Shaping a minibinder for a MarR family regulator

The target is a MarR family transcriptional regulator from Phyllobacteriaceae, or possibly one domain of it. The binding site is mostly helical, with nonpolar side chains interspersed with charged and polar ones.

Target sequence: MSDDSDDPVTDFIEMMGVRFQEQNMPRIAGRLFGLILIEPGPLSFAELAERLQVSRGSVSTNARMLVDLGYIERIGKPGDRHDHYHLAPGGLASVFRKQVKRLRWADGFYRSIEARLPAHRHQSKQRLMEIATFTLKAAEALERSLAEAEELLTQAEKSDAS

The binder is an 87-residue miniprotein with three helices.

Starting sequence: GDDDDDVRDAFRRIFDRFKFPVFLLFAFLLPHVDDEDRREFIRRFMKRFSRATRDPADIFENPDDLFDPFADLFRDFLDDLREKRRR

Predicted complex (target, then binder):
């Protein structure tokens, strides 16, 4: 009994739901994504609905959203009644880079506002530059981290090919 | 004062936006972990993430120091993954 209460898989799924909520996305979409990530094999609507304790309609709606956003992709042939889902190859990196791009845009936005404020607005101008610098550093750290991850995965593959 | 509270709120808002791509980066790496090791990798990530995302109010006095813990988090995670792939 106590082993189920300490299940890191369940904790991860629920935390992914929280992360989606913070992005103004449905919590169910985040939980669905987390489940698909943990269970890398293709999963059906019925399996997903049972594991998440939600309706199949809810799974259908949120899976479509995740497909449209590039988090997951549907596996199946046209006309196949039993669609399955897995992570979209390369889609996560694309989604990640969109988040970095948003941060870089915000950095530029804060700096443009700072430049338009009158010089005597010292505290406001300083605050905007602090926020902009923080935002830029966040974007650069994330870009660096993704590049390191991609290099690691690529080096493991290329060492056998050369 | 009020300026400190406004700055803290702004940093909290950006920090919350930063947390999402941190989770996406972990999600990008997790499928490359062997099935038998996955639960332990998740546990380690969740513990380190919780530590690195402690109360932002304490962090915002030194905003430049905020990202070193995240850089360390991902460097350590990548090192752990690299070691496990050597097996």
């Amino acid at each position: 009994m106590s082993d189920d209460s300490d299940d890191p898989v369940t904790d991860f799924i629920e935390m992914m739901g929280v992360r989606f909520q913070e992005q103004n996305m449905p919590r169910i979409a985040g939980r669905l994504f987390g489940l698909i990530l943990i269970e890398p094999g293709p999963l059906s609507f019925a399996e997903l609905a049972e594991r998440l304790q939600v309706s199949r309609g809810s799974v259908s709606t949120n899976a479509r959203m995740l497909v449209d956003l590039g988090y997951i992709e549907r596996i199946g042939k046209p006309g196949d009644r039993h669609d399955h889902y897995h992570l979209a190859p390369g889609g996560l990196a694309s989604v990640f880079r969109k988040q970095v791009k948003r941060l870089r845009w915000a950095d530029g936005f804060y700096r443009s506002i700072e430049a338009r404020l009158p010089a005597h607005r010292h505290q406001s101008k300083q605050r905007l530059m602090e926020i902009a610098t923080f935002t830029l550093k966040a974007a650069e750290a994330l870009e660096r981290s993704l590049a390191e991850a991609e290099e690691l995965l690529t080096q493991a593959e290329k060492s056998d090919a050369s | 004062g009020d300026d400190d509270d406004d700055v803290r709120d702004a940093f909290r808002r950006i920090f919350d936006r930063f947390k999402f791509p941190v989770f996406l980066l972990f999600a990008f790496l997790l499928p490359h972990v062997d099935d038998e090791d996955r639960r332990e990798f998740i546990r380690r990530f969740m513990k380190r993430f919780s530590r690195a995302t402690r109360d932002p109010a304490d962090i915002f006095e030194n905003p430049d120091d905020l990202f070193d813990p995240f850089a360390d988090l991902f460097r350590d995670f990548l090192d752990d993954l690299r070691e496990k792939r050597r097996r």

All structures and outcomes here come from computation, not from measurements of binding. A script chooses the substitutions, always in the binder, and each variant is compared with the parent, the best design so far.

Problem: What happens with I14->Y and A27->L, both in helix 1?

Solution: The pair is predicted to diminish binding sharply, so the parent stays. Y14 keeps target Y110 and T135, hydrogen bonding to the latter, and trades F134 for I131. L27 adds target F12 and M16 to alanine's F33 and L37. The added contacts don't explain the drop, though larger side chains may crowd the helix.

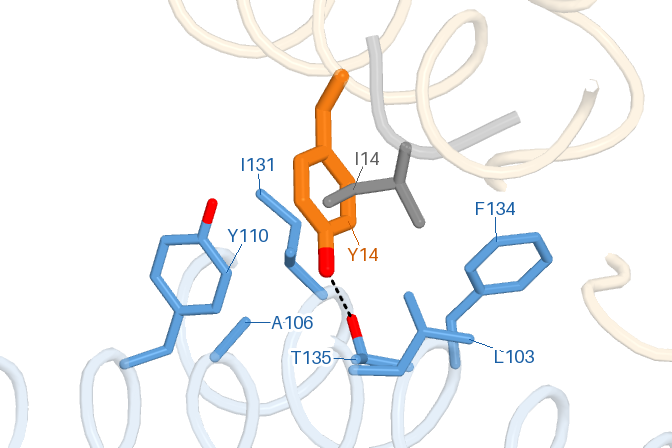
I14->Y near target Y110, I131, F134 and T135, with the old side chain gray, the new one orange and the target's residues blue. Throughout, dashed lines are the polar contacts of just the one model drawn; the text goes by what most predictions agree on, which may be fewer bonds.

Problem: How do F11->A and H32->L fare?

Solution: They are expected to reduce affinity and are dropped. Without the ring, A11 loses target I131 but keeps F134. L32 extends histidine's contact with target L153 to L152 and A156, while binder A27 and L30 lose target F33 and L37, respectively. Either substitution could be responsible.

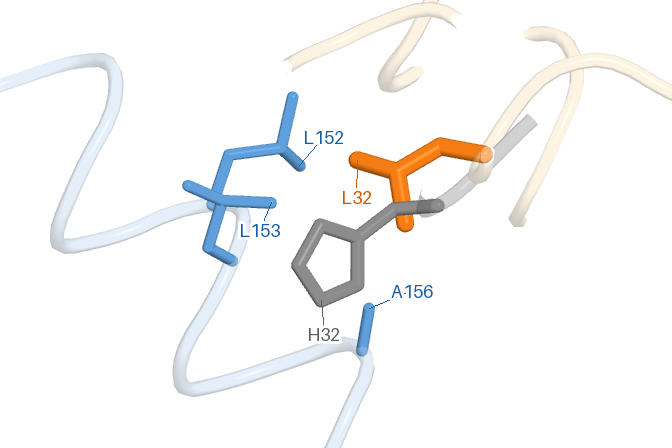
H32->L beside target L152, L153 and A156.

Problem: What comes of L24->Q in helix 1 with P63->E in helix 3?

Solution: This variant is predicted to diminish binding and is set aside. Q24 hydrogen bonds to target Y71 and keeps F96, but loses leucine's contact with V95. E63 gives up proline's contact with target F134. Both put polar groups where nonpolar surfaces meet, which probably costs more than the hydrogen bond returns.

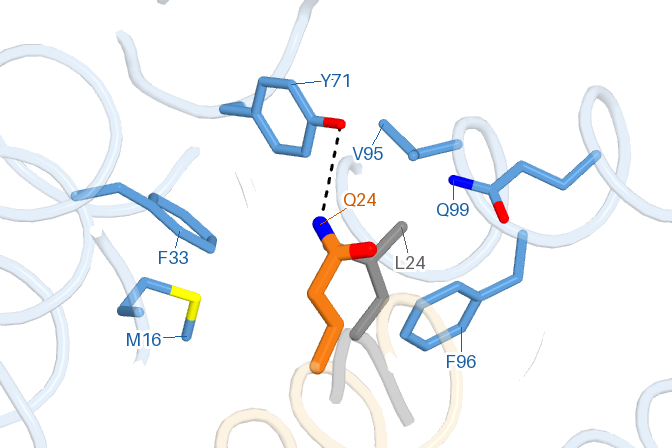
L24->Q among target Y71, V95 and F96.

Problem: What about P31->I and L81->V?

Solution: Together they are predicted to boost binding, and both enter the parent. The partners are unchanged: target L87 for position 31 and L152 for position 81. Contacts therefore offer little explanation. Proline lacks the backbone NH that a helix uses for hydrogen bonding, so replacing it may steady helix 1.

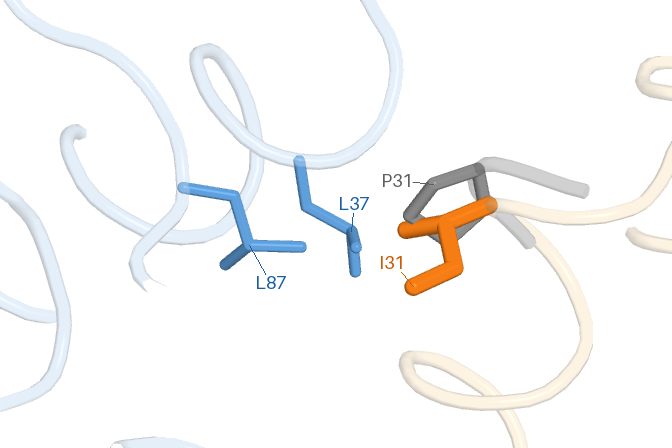
P31->I next to target L37 and L87.

Problem: What follows from F28->V and R38->Q?

Solution: The pair is expected to reduce affinity greatly, leaving the parent in place. F28 rests against target L92, A149 and L153, whereas the shorter valine only grazes that patch. In helix 2, Q38 loses arginine's hydrogen bond to the backbone of target I38. Both positions plausibly need the longer reach.

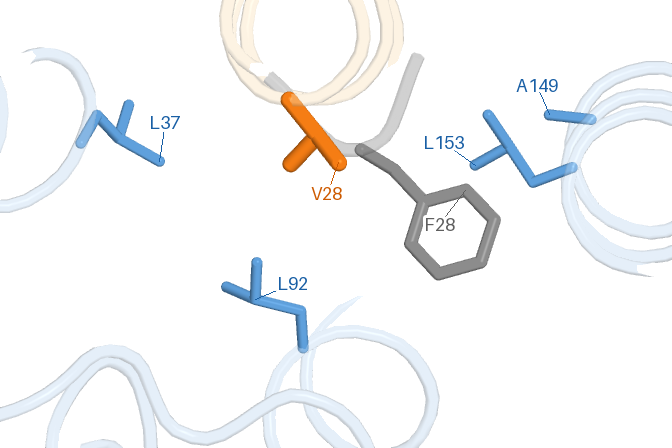
F28->V facing target L37, L92, A149 and L153.

Problem: How does A27->L do alongside F67->W?

Solution: The combination is predicted to diminish binding and is not kept. L27 reaches beyond target L37 to F12, M16 and L92. In helix 3, W67 leaves phenylalanine's place against target F134, K137 and A138 for S145. Binder F20 also loses target M25 and Y71, suggesting that the added bulk shifts the fit.

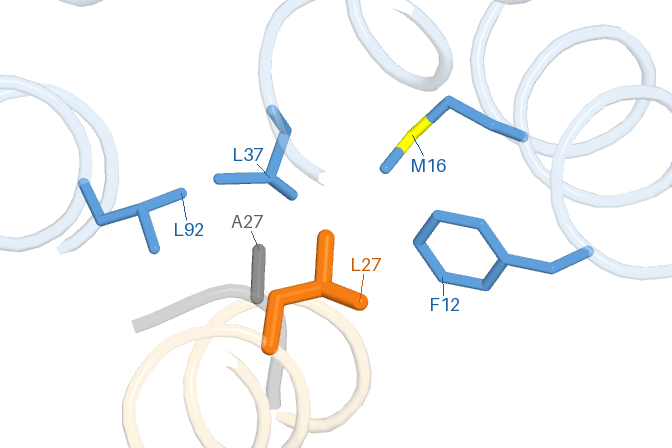
A27->L among target F12, M16, L37 and L92.

Problem: What is the effect of R13->K and F15->M in helix 1?

Solution: They are expected to reduce affinity, and neither is retained. Position 13 has no lasting target contact with either side chain. M15 settles against target F134, which phenylalanine only brushes. These contacts don't account for the result.

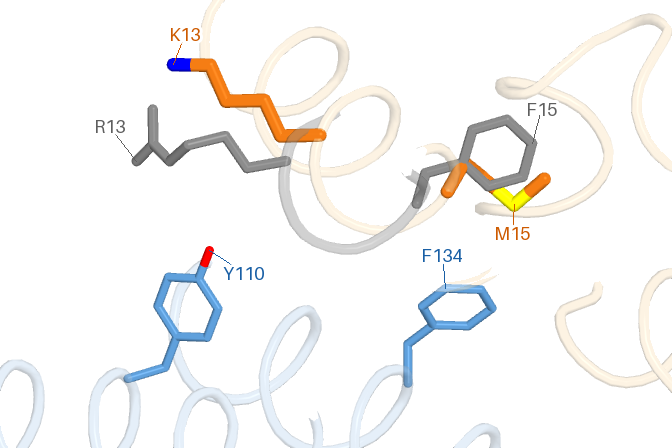
F15->M and R13->K, shown with target Y110 and F134.

Problem: Where do V7->L and P21->N lead?

Solution: This pair is expected to enhance affinity and is carried forward. L7 keeps target R127 and I131, and N21 keeps target F96, Q99 and L142. Nearby, binder R17 gains a hydrogen bond to target Q99 and a contact with L103. Losing a proline may let helix 1 sit better, though leucine's greater helix preference could also contribute.

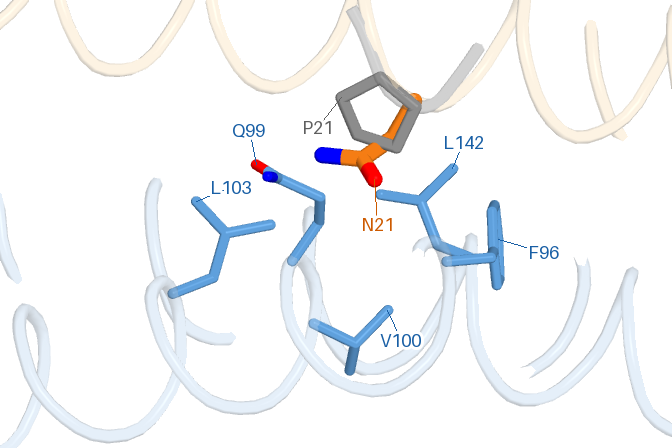
P21->N beside target F96, Q99 and L142.

Problem: What does F11->A do when paired with R39->I?

Solution: The variant is predicted to boost binding and becomes the parent. A11 touches target F134, as phenylalanine does in this background. In helix 2, I39 exchanges arginine's salt bridge to target D7 and contact with P8 for a nonpolar contact with V9. The ring at 11 seems dispensable here, but with a different parent from the earlier F11->A variant, neither substitution can be credited alone.

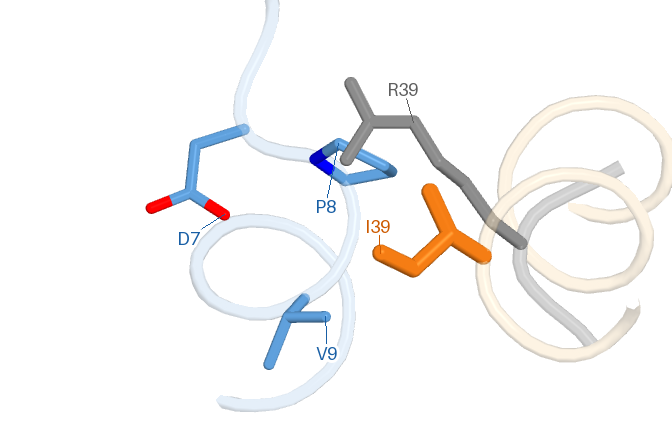
R39->I near target D7, P8 and V9.

Problem: How do L25->M and K47->R compare with the parent?

Solution: They are predicted to leave binding about the same, so the parent stands. Flexible, nonpolar M25 keeps target F96 and adds L142, S145 and L153. Position 47 stays positive and makes no steady contact either way. Touching more residues need not improve an interface.

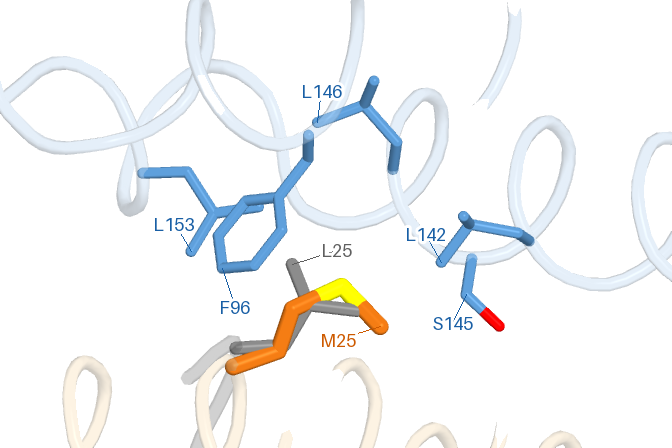
L25->M among target F96, L142, S145 and L153.

Problem: What results from D3->P with H32->L?

Solution: These are expected to reduce affinity and are discarded. Position 3 has no stable target partner before or after. L32 adds target L153 to histidine's L152, but binder F28 loses both, along with target P89. Leucine may compete with F28 for this surface. Both variants carrying it fall behind, although neither isolates it.

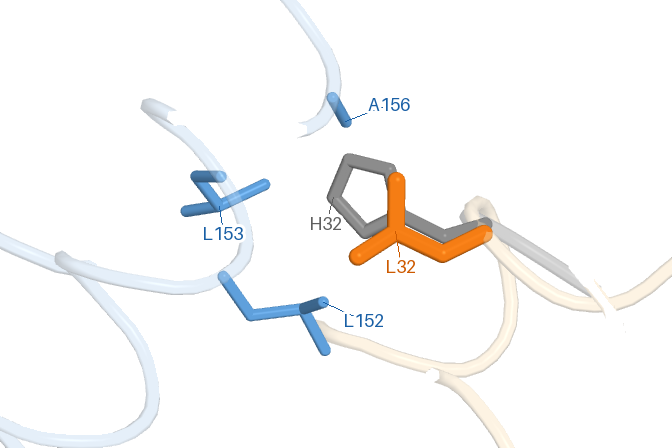
H32->L alongside target L152, L153 and A156.

Problem: What happens when A27->V accompanies F67->W?

Solution: The pair is predicted to diminish binding markedly, and the parent is unchanged. V27 keeps target F33 and L37, and W67 keeps target F134, K137 and A138. Binder F28, however, loses target F96, L152 and A156. As with earlier enlargements at 27 and 67, extra volume may disturb the surrounding fit.

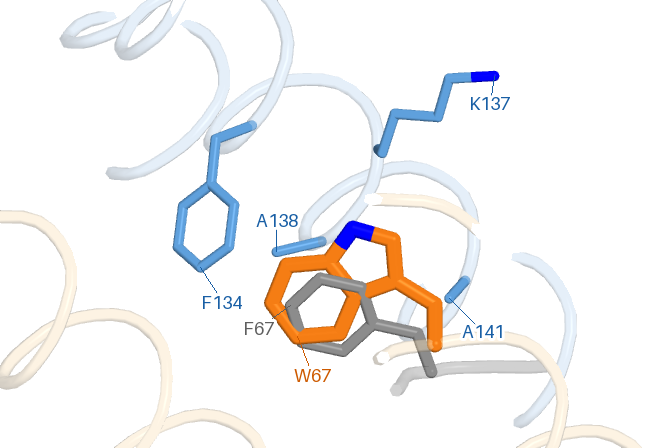
F67->W against target F134, K137, A138 and A141.

Problem: How does the design respond to I31->Q and S50->D?

Solution: This variant is expected to reduce affinity and goes no further. Q31 keeps target L87 but loses isoleucine's contact with P89, and binder F28 again loses partners. Neither serine nor aspartate at 50 holds a target contact. A polar amide probably suits the leucine and proline surface less well than isoleucine does.

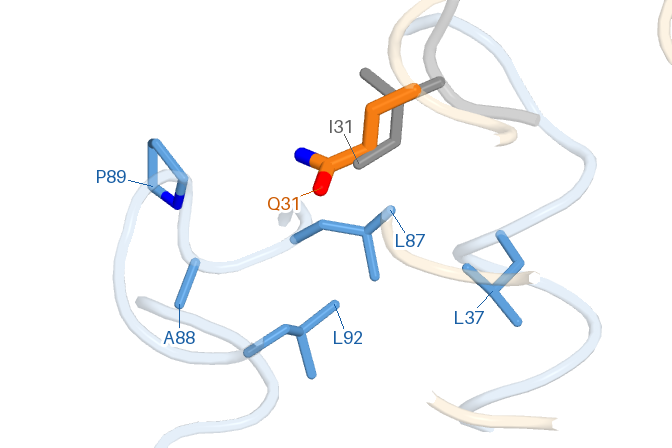
I31->Q near target L87 and P89.

Problem: What do F18->L and L25->K bring?

Solution: They are predicted to diminish binding and are left behind. F18 spans target A138, A141 and L142, while L18 reaches only A138. K25 keeps target F96, adds A149 and hydrogen bonds to S145. Reduced coverage at 18, a charge in the largely nonpolar surroundings of 25, or both could be the cause.

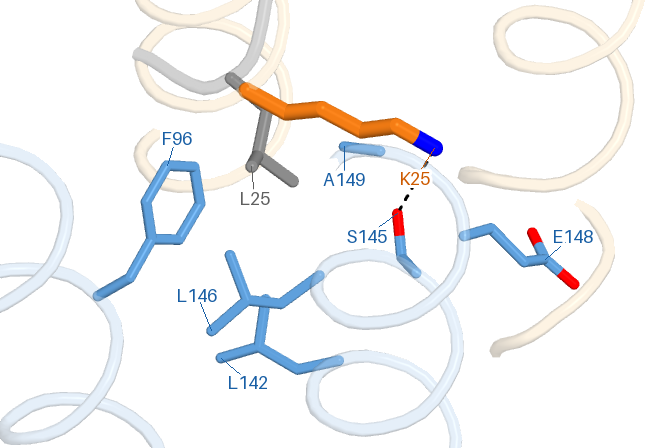
L25->K with target F96, S145 and A149.

Problem: What is the outcome of K19->I and F45->H?

Solution: The pair is expected to reduce affinity steeply, so the parent remains. Both lysine and isoleucine at 19 merely skim target R19. In helix 2, the more polar H45 loses phenylalanine's contact with target F12, and binder F26 loses F12 too. Disruption of this aromatic cluster is a plausible cause.

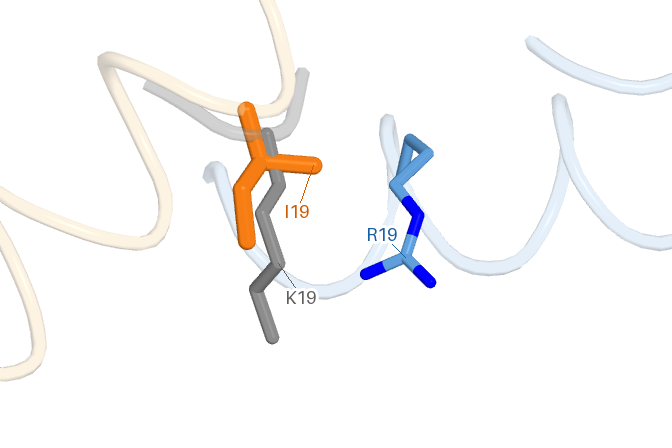
K19->I next to target R19.

Problem: How do F20->Q and L30->S perform?

Solution: They are predicted to diminish binding and are not adopted. Binder F20 lies against target R19, F20, Q23, M25 and Y71. Glutamine keeps only R19 and Q23, while hydrogen bonding to the R19 backbone. S30 loses leucine's contacts with target F12 and L37. The new bond apparently cannot replace so much nonpolar contact.

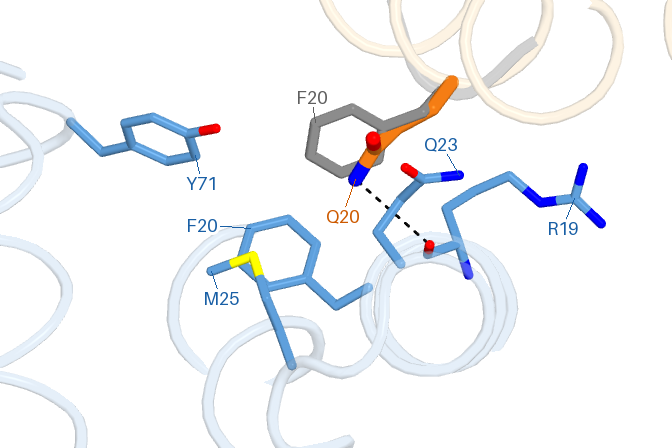
F20->Q among target R19, F20, Q23, M25 and Y71.

Problem: What about A11->L with L24->K?

Solution: The variant is expected to reduce affinity, and the parent is kept. L11 adds target I131 to F134. K24 hydrogen bonds to target Y71 and retains F96, but loses leucine's contact with F33. This echoes L24->Q and suggests that these aromatic rings prefer a nonpolar neighbor.

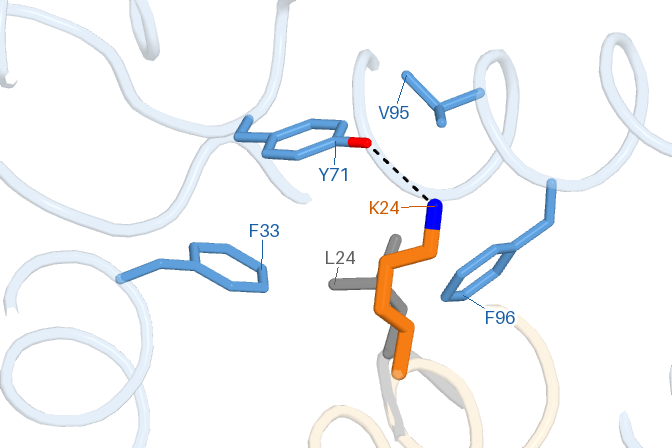
L24->K beside target F33, Y71 and F96.

The best design overall carries V7->L, F11->A, P21->N, P31->I, R39->I and L81->V. It is predicted to boost binding greatly over the start, and its modelled interface is a confident one.

Final sequence: GDDDDDLRDAARRIFDRFKFNVFLLFAFLLIHVDDEDRIEFIRRFMKRFSRATRDPADIFENPDDLFDPFADLFRDFLDDVREKRRR

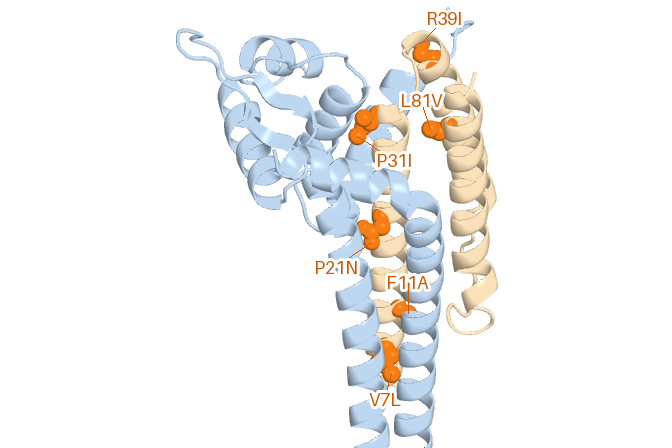
The whole final complex, with the target pale blue, the binder pale orange and side chains that differ from the start as orange spheres.

For this target, the predictions favor a nonpolar face on helix 1, with the caveat that every substitution comes paired with another. Binder F18 covers target A138, A141 and L142, binder F20 lies by target M25 and Y71, and binder F28 spans target L92, F96 and L153. Between and beyond these rings, the favored choices are leucine at 24 and 30, leucine or methionine at 25, isoleucine at 31 and a small alanine at 27.

The predictions also favor keeping the aromatic group of binder F23, F26 and F45 around target F12, and binder F67 against target F134. Polar support comes from binder R38 at the backbone of target I38, and from salt bridges such as binder D64 to target K137. The improved designs have nonpolar L7 and I39, accommodate A11, and replace the prolines at 21 and 31.

The changes to avoid, by these predictions, are extra bulk at 27 or 67, leucine at 32, smaller side chains at 18 or 28, and polar replacements on the nonpolar face, even those that add a hydrogen bond.